A glutamate at the end of a helix, offering a charged side chain and a backbone open to hydrogen bonds, marked this site on an antibiotic biosynthesis monooxygenase from Nocardia. The binder was an antibody Fv. All structures and binding outcomes below came from computational prediction, not from experiment.

Target sequence: MTNLVVVARVSATPADADELERRLRLLSDASKTEPGCLEYEVFRSSEHPERFVSIEKYTDADAFAAHRETEHFHSIGLAQVIPMLATRDIQVYPADSRLG

Starting Fv: VH: QVQLVQSGAEVKKPGASVKVSCKASGYTLSHSPAHWVRQAPGQGLEWMGTIGPVRRTTNYAQKFQGRVSMTRDTSTSTVYMELSSLRYEDTAVYYCARTPPFVIGEPGTDLDLGLPYWGQGTLVTVSS VL: QSVLTQPASVSGSPGQSITISCTGTSSDVGRFPAVSWYQQHPGKAPKLMIYENKRRASGVSSRFSGSKSGNTASLTISGLQAEDEADYYCFSLTSYRRYVFGGGTKLTVL

Modelled complex:
Amino acid sequence: MTNLVVVARVSATPADADELERRLRLLSDASKTEPGCLEYEVFRSSEHPERFVSIEKYTDADAFAAHRETEHFHSIGLAQVIPMLATRDIQVYPADSRLG
Amino acid sequence: QVQLVQSGAEVKKPGASVKVSCKASGYTLSHSPAHWVRQAPGQGLEWMGTIGPVRRTTNYAQKFQGRVSMTRDTSTSTVYMELSSLRYEDTAVYYCARTPPFVIGEPGTDLDLGLPYWGQGTLVTVSS
Amino acid sequence: QSVLTQPASVSGSPGQSITISCTGTSSDVGRFPAVSWYQQHPGKAPKLMIYENKRRASGVSSRFSGSKSGNTASLTISGLQAEDEADYYCFSLTSYRRYVFGGGTKLTVL
């Protein structure tokens, strides 16, 4: 069984950067309550403070699909985070070290 | 190529129920929500609801609450919409539509691409 | 009643540019997170043209573009052609985890 790693690179305008951080924290806190979410951590770039990355780990592909079905994904992710993004790049990887 | 194939046209009497199926082929949409949309003759598109891929969480338009039931069968890649207590105004073409699944191992994938996959539509006629 | 309002019809001549609007009407409507646009020819299923406000779907002509400002999304078709004659619908998430289509706009090419 292979865990899934998600790397979400997002940014906002500089004026919106602090608000994006607040919204990402809300999403992170809620996502950690999911049984299939093993890890969820948000990082802010020190050199480009409008840029963020979330590093997430799910038990499998079904767990990540279930994450996208949650109330917090819709009410925070789709309704609050995504609309304010300047850039968004989501990458999904198997976490098995033998793949790399 | 992804195809969504719906069950055939149906004629029903007022008060009956109808169950429309939508089967994905060509590639699996197991991690993709399914939407149901209808269109009465000469009218616009009307969103009816969604069913999630894993927890099968349903979210129905208020207008259909209590009359619609959406289910899915992952073993056959098929989703269903059942509308009960049919009325004449339920005469419409019923479409299934689906979002793309996420792509594992591909960098730079956007996960919200709208509804690129649509079934051919199923005409449901409610008449005496 | 749709919370997304579109004009009932628009028209243009071949070669012109036209714009179809989609305006939110209440609650958090100015915050529709991602608007998509669908083209529908008579007797056919809708076809995705634009998603996430401005991204073109695969295989869609660069003559189609989308934008969003405030609570209004817009679909612009440049270099209008006869084949563009169709119904056009906007679609977005509402504030209550529900989706809605706009009422639709009939585009006539004269």

Binder residues carry the prefix H: (heavy chain) or L: (light chain), and target residues carry none. Numbering is sequential along each chain and follows no antibody scheme.

In the starting model, CDR-H1 and CDR-H2 lay along the helix running from Ala61 to that glutamate, Glu69. CDR-H3 reached from Phe64 to the strand spanning Arg88 to Val92, and the light chain met Glu71, His74, Leu78, Pro83 and Arg88. Each mutant was made from the best design so far and compared with it.

The H:V54D+H:L111F mutant was predicted to be a much weaker binder than the starting design. H:Val54, in CDR-H2, had rested against Asp62 and Ala66 and made a backbone hydrogen bond to Glu69. H:Leu111, in CDR-H3, had sat among Phe64, Arg68 and Ile90. The mutant could not be placed reliably on the target. An aspartate between two acidic residues may have been repelled, and phenylalanine may have been too bulky, but the effects could not be separated. Neither substitution was kept.

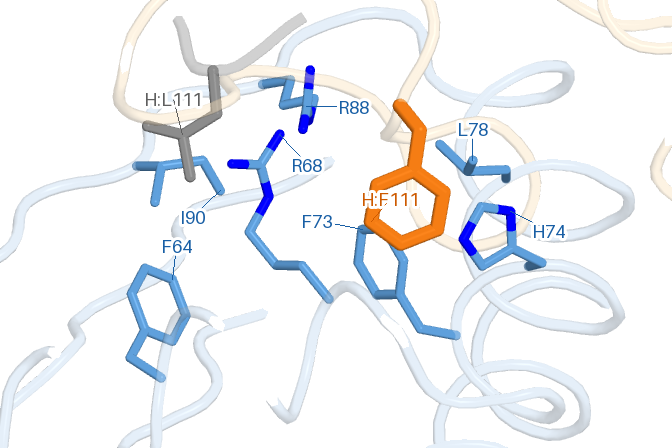
H:L111F overlaid on the earlier pose near Phe64, Arg68 and Ile90, with the old side chain in gray, the new one in orange and target residues in blue. Only one of the repeated predictions is pictured each time, with dashes for its possible hydrogen bonds; the text goes by what most predictions agree on, which may be fewer bonds.

The predicted verdict on H:G105R was reduced binding. H:Gly105, in CDR-H3, had formed a main-chain hydrogen bond with Val92, and with arginine there the binding mode became uncertain. Glycine can adopt backbone angles that are costly for other residues, which may have helped the loop meet the strand. It was retained.

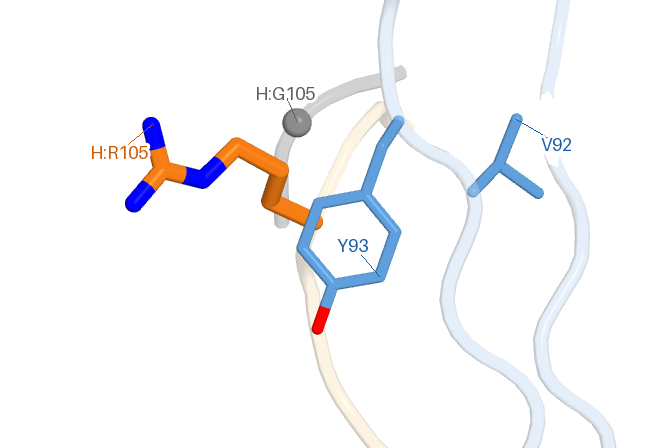
H:G105R beside Val92 and Tyr93.

The modelled hold of H:G54 was tested by the substitution H:V54G and was far looser than that of the starting design. No dependable pose emerged. Glycine removed the side chain that had covered Asp62 and Ala66 and would also have made the backbone next to Glu69 more flexible. As a lone substitution, it suggested that valine itself mattered here, and valine stayed.

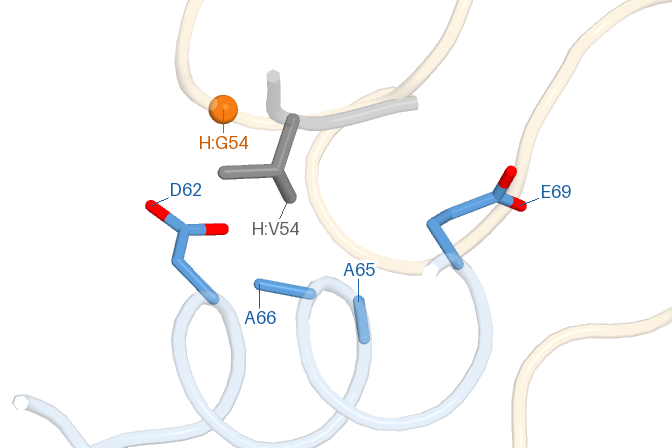
H:V54G with Asp62, Ala65, Ala66 and Glu69.

H:G52R+H:G105D was predicted to destabilize the complex severely and was discarded. H:Gly52, in CDR-H2, had only grazed Glu69, while H:Gly105 had bonded to the Val92 backbone. The mutant's position was unresolved. Although arginine could in principle pair with Glu69, there may have been no room for it. Position 105 had now fared poorly with either charge, consistent with a need for glycine, though aspartate was not tested alone.

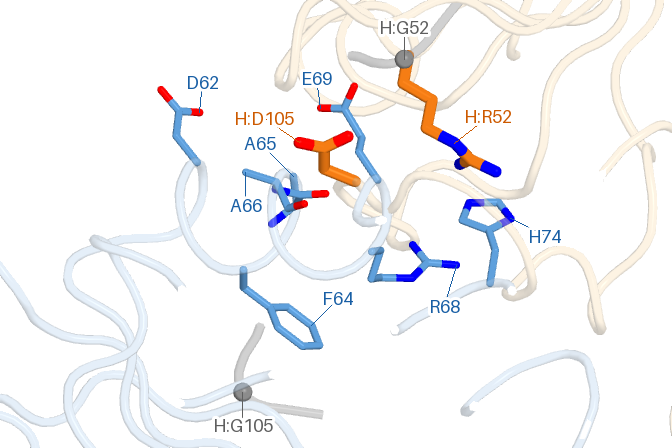
H:G52R+H:G105D overlaid on the earlier pose, with target residues including Ala65, Arg68 and Glu69.

Relative to the starting design, H:V103W made an approximately equivalent binder in the prediction. This CDR-H3 valine had brushed Val92, and the tryptophan found no lasting partner. The pose shifted: H:Leu111 gained Phe73 and Ile82, and H:Val54 traded Ala66 for Ala65, while H:Ile104 left Leu4 and H:Gly105 lost its bond to Val92. The gains and losses appeared to cancel, and the substitution was not adopted.

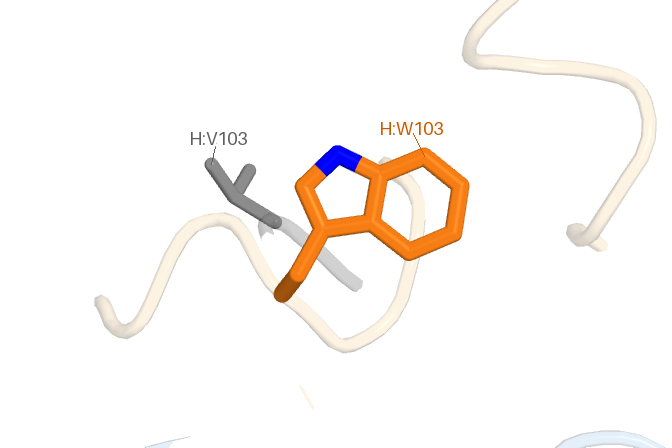
H:V103W, with no target residue near enough to be drawn.

The H:H31N+H:V54H+L:L93I mutant was a far weaker predicted binder and was set aside. H:His31, in CDR-H1, had contacted Ala61 and Ala65 and hydrogen-bonded to Asp62, H:Val54 had lain on the same helix, and L:Leu93, in CDR-L3, had touched Leu78. No trustworthy model of the new contacts was obtained. The loss could not be assigned to one substitution, but it fitted the earlier signs that position 54 suited a compact nonpolar side chain.

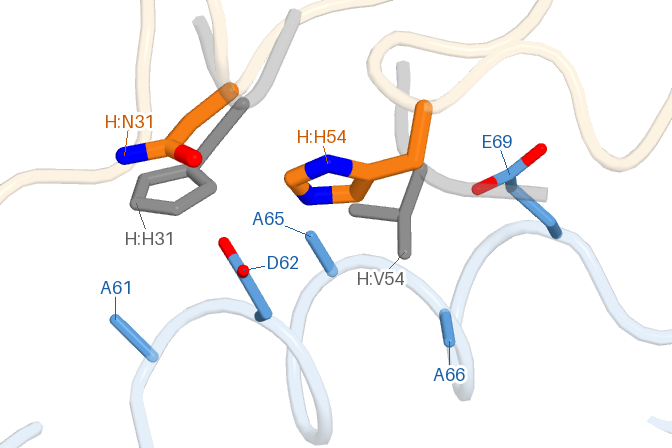
H:H31N and H:V54H overlaid on the earlier pose along Ala61, Asp62, Ala65, Ala66 and Glu69.

For L:L93Y, the computed verdict was improved binding. Tyrosine preserved the leucine's contact with Leu78 and added a hydrogen bond to His74. Elsewhere, the backbone of H:Thr57 gained a hydrogen bond to Glu69. An aromatic ring tipped with a hydroxyl plausibly suited a spot where a hydrophobic residue adjoined a polar one. This mutant became the best design so far.

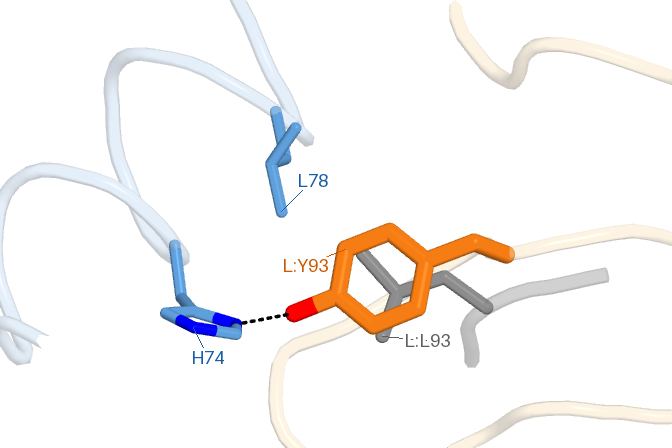
L:L93Y next to His74 and Leu78.

Judged against that design, H:R55Y+L:A34V had a firmer predicted hold on the target. In CDR-H2, H:Tyr55 kept the arginine's contacts with Ala66 and Glu69, including the backbone hydrogen bond. L:Val34, in CDR-L1, had no consistent target contact, like the alanine before it. H:His31 settled against Asp62 and H:Val54 against Ala65, while H:Leu111 drew away from Arg68. The substituted residues gained no new partners, so their contacts did not explain the improvement, although a positive charge at position 55 seemed dispensable. Both substitutions were carried forward.

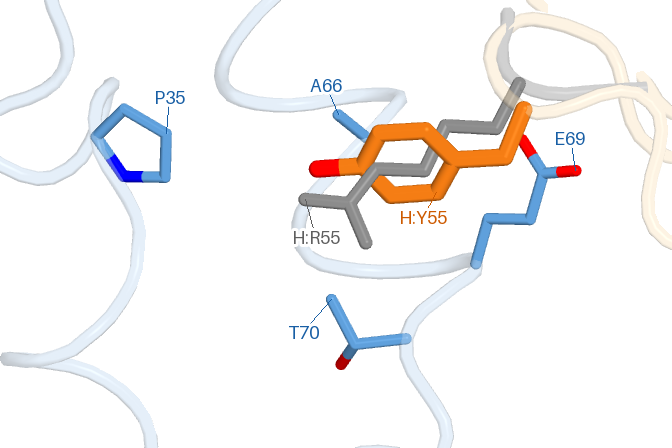
H:R55Y with Pro35, Ala66, Glu69 and Thr70.

The predicted outcome of H:F102P+H:G108E, both in CDR-H3, was a strongly destabilized complex. H:Phe102 had contacted Ala61, Phe64 and Val92, of which proline kept only Val92. H:Gly108 had skimmed Asp89, Ile90 and Gln91, whereas glutamate made a main-chain hydrogen bond with Ile90. L:Lys54 also gained a bond to the Leu85 backbone. These bonds did not make up for whatever was lost, perhaps nonpolar contact or loop flexibility, and the pair was dropped.

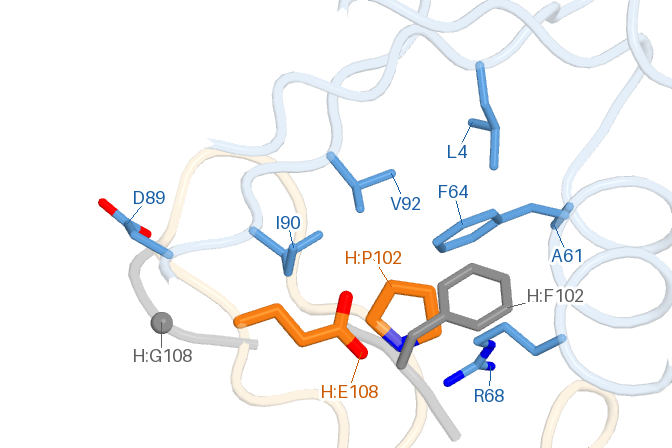
H:F102P+H:G108E with target residues including Ala61, Phe64, Asp89, Ile90 and Val92.

Relative to the best design so far, H:G52R+H:D110E+L:R97K made a much poorer binder in the model and was not kept. H:Gly52 had been in marginal contact with Glu69, as had H:Asp110 of CDR-H3 with Arg68 and Arg88. L:Arg97, in CDR-L3, had formed a salt bridge with Glu71, bonded to the Glu69 backbone and leaned on His74. The mutant had no well-defined pose. Lysine keeps the charge but lacks the flat guanidinium group that can serve several partners at once. However, H:G52R had also appeared in an earlier unfavorable mutant, so the cause remained open.

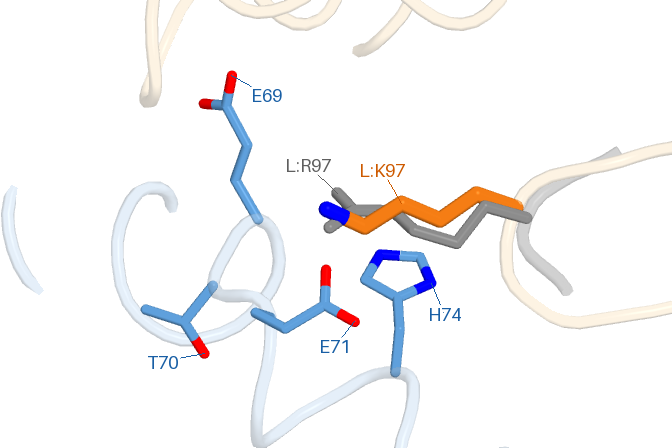
L:R97K overlaid on the earlier pose near Glu69, Thr70, Glu71 and His74.

The L:Y96F mutant was predicted to bind about as well as the best design so far. This CDR-L3 tyrosine had made no persistent contact, and phenylalanine came to rest against His74. The hydroxyl thus seemed unnecessary and the new contact worth little. The best design so far was unchanged.

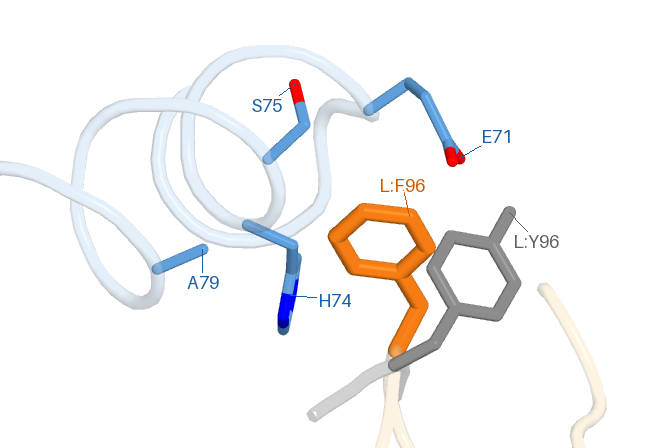
L:Y96F near Glu71, His74, Ser75 and Ala79.

The verdict on H:F102P+H:D112F+L:Y96F was improved predicted binding, and all three substitutions were carried forward. H:Asp112, in CDR-H3, had by then lost its initial salt bridges to Arg68 and Arg88 and had no regular partner. Phenylalanine in its place nestled among Phe73, Leu78, Ile82 and Arg88. H:Pro102 held Phe64 and Val92 but not Ala61, and L:Phe96 made no stable contact. H:Asp110 gained a salt bridge with Arg68 and L:Pro33 a contact with Pro83, while H:His31 lost Ala65. Filling a largely hydrophobic patch with an aromatic ring was the likeliest source of the gain, but H:D112F was never tested alone. Proline at position 102 was evidently tolerated in this setting.

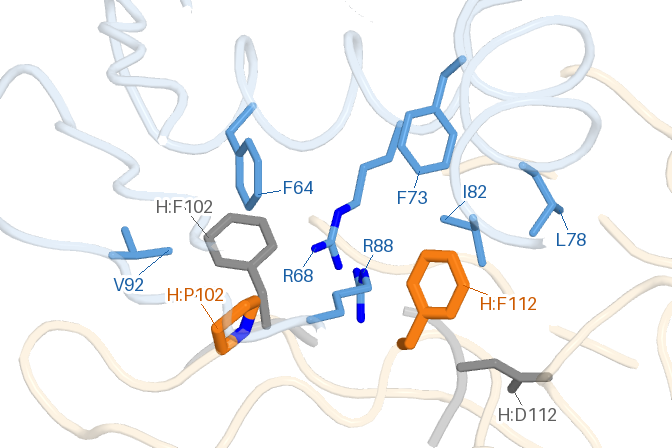
H:F102P and H:D112F with Phe64, Arg68, Phe73, Leu78, Ile82, Arg88 and Val92.

Against this new best design, the modelled hold of H:G108E+H:L111I was far looser. Neither original residue now touched the target consistently, yet the mutant could not be positioned with confidence. Lost side-chain contacts therefore offered no explanation. Replacing a glycine and introducing a β-branched residue may instead have distorted CDR-H3. Both substitutions were rejected.

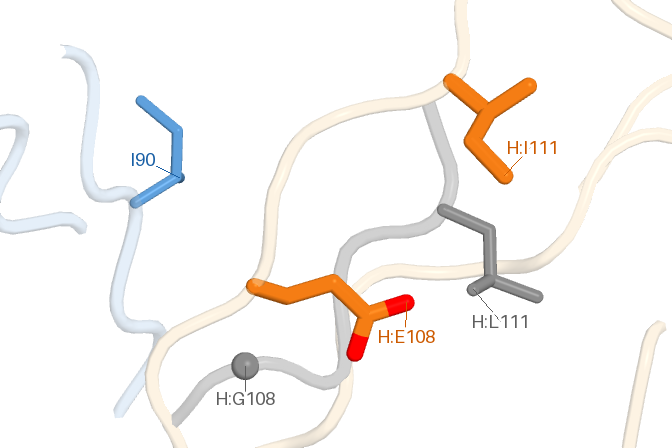
H:G108E+H:L111I near Ile90.

L:R31G+L:P33Y, both in CDR-L1, was computed to destabilize the complex greatly. L:Arg31 had hydrogen-bonded to the Ala79 backbone, and glycine offered no replacement. L:Pro33 had lain against Ile82 and Pro83, whereas tyrosine contacted Ala79 instead. In the heavy chain, H:Arg56 and H:Thr57 lost hydrogen bonds to Glu69, suggesting that the whole Fv had been reseated. The pair was abandoned without its effects being separated.

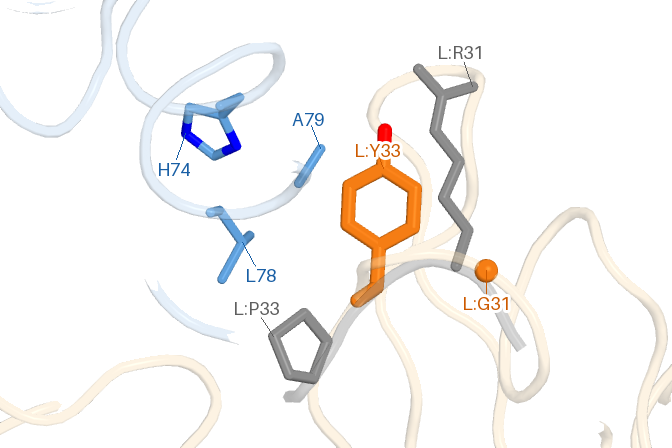
L:R31G+L:P33Y near His74, Leu78 and Ala79, with the old binder overlaid on the new pose.

On its own, H:G108E made a much poorer predicted binder and was not retained. The glycine had no steady partner, and the glutamate only just reached Ile90. H:Thr57 lost its side-chain contacts with Glu69, H:Ile104 left Tyr93, and L:Arg55 came close to the like-charged Arg88. The glycine probably mattered through the shape of the loop. This substitution could also have accounted for the poor showing of both earlier mutants that contained it.

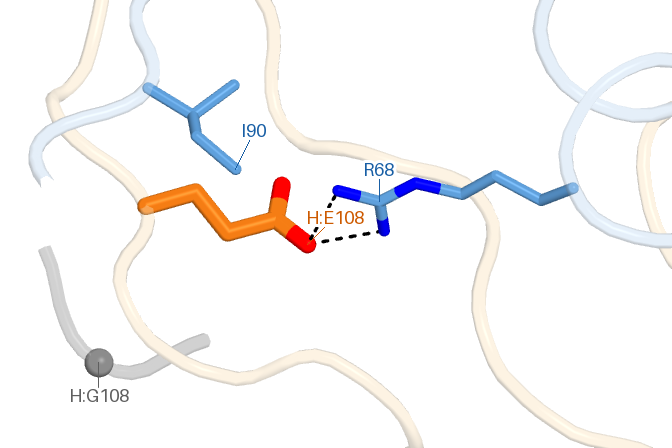
H:G108E near Arg68 and Ile90, with the old binder overlaid on the new pose.

The best design overall carried H:R55Y+H:F102P+H:D112F+L:A34V+L:L93Y+L:Y96F. It was predicted to bind far better than the starting Fv, with a confidently modelled interface.

Final Fv: VH: QVQLVQSGAEVKKPGASVKVSCKASGYTLSHSPAHWVRQAPGQGLEWMGTIGPVYRTTNYAQKFQGRVSMTRDTSTSTVYMELSSLRYEDTAVYYCARTPPPVIGEPGTDLFLGLPYWGQGTLVTVSS VL: QSVLTQPASVSGSPGQSITISCTGTSSDVGRFPVVSWYQQHPGKAPKLMIYENKRRASGVSSRFSGSKSGNTASLTISGLQAEDEADYYCFSYTSFRRYVFGGGTKLTVL

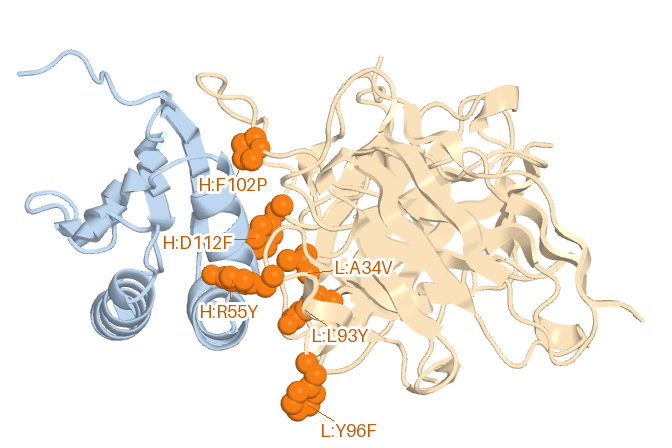
The final complex, with the target in pale blue, the binder in pale orange and side chains that differ from the start as orange spheres.

The predictions favored a binder that surrounded Glu69 with hydrogen bonds, largely from the CDR-H2 backbone and from H:Thr57, and placed a compact nonpolar residue, H:Val54, against Asp62, Ala65 and Ala66. They favored aromatic side chains on the hydrophobic patch: H:Phe112 among Phe73, Leu78 and Ile82, and L:Tyr93 on Leu78, although the tyrosine's bond to His74 did not persist in the final model. Complementary charges were retained, with H:Asp110 facing Arg68 and Arg88, L:Glu52 facing Arg88, and L:Arg97 facing Glu71. H:Pro102 and H:Ile104 covered the surface around Val92, while L:Arg31 and L:Pro33 held the stretch from Ala79 to Pro83.

The models argued most directly against removing the side chain of H:Val54 and against putting charged residues in place of H:Gly105 or H:Gly108. Arginine at H:Gly52 and the joint replacement of L:Arg31 and L:Pro33 were also disfavored, though only in combinations. A residue with little target contact was not necessarily free to change, particularly a loop glycine.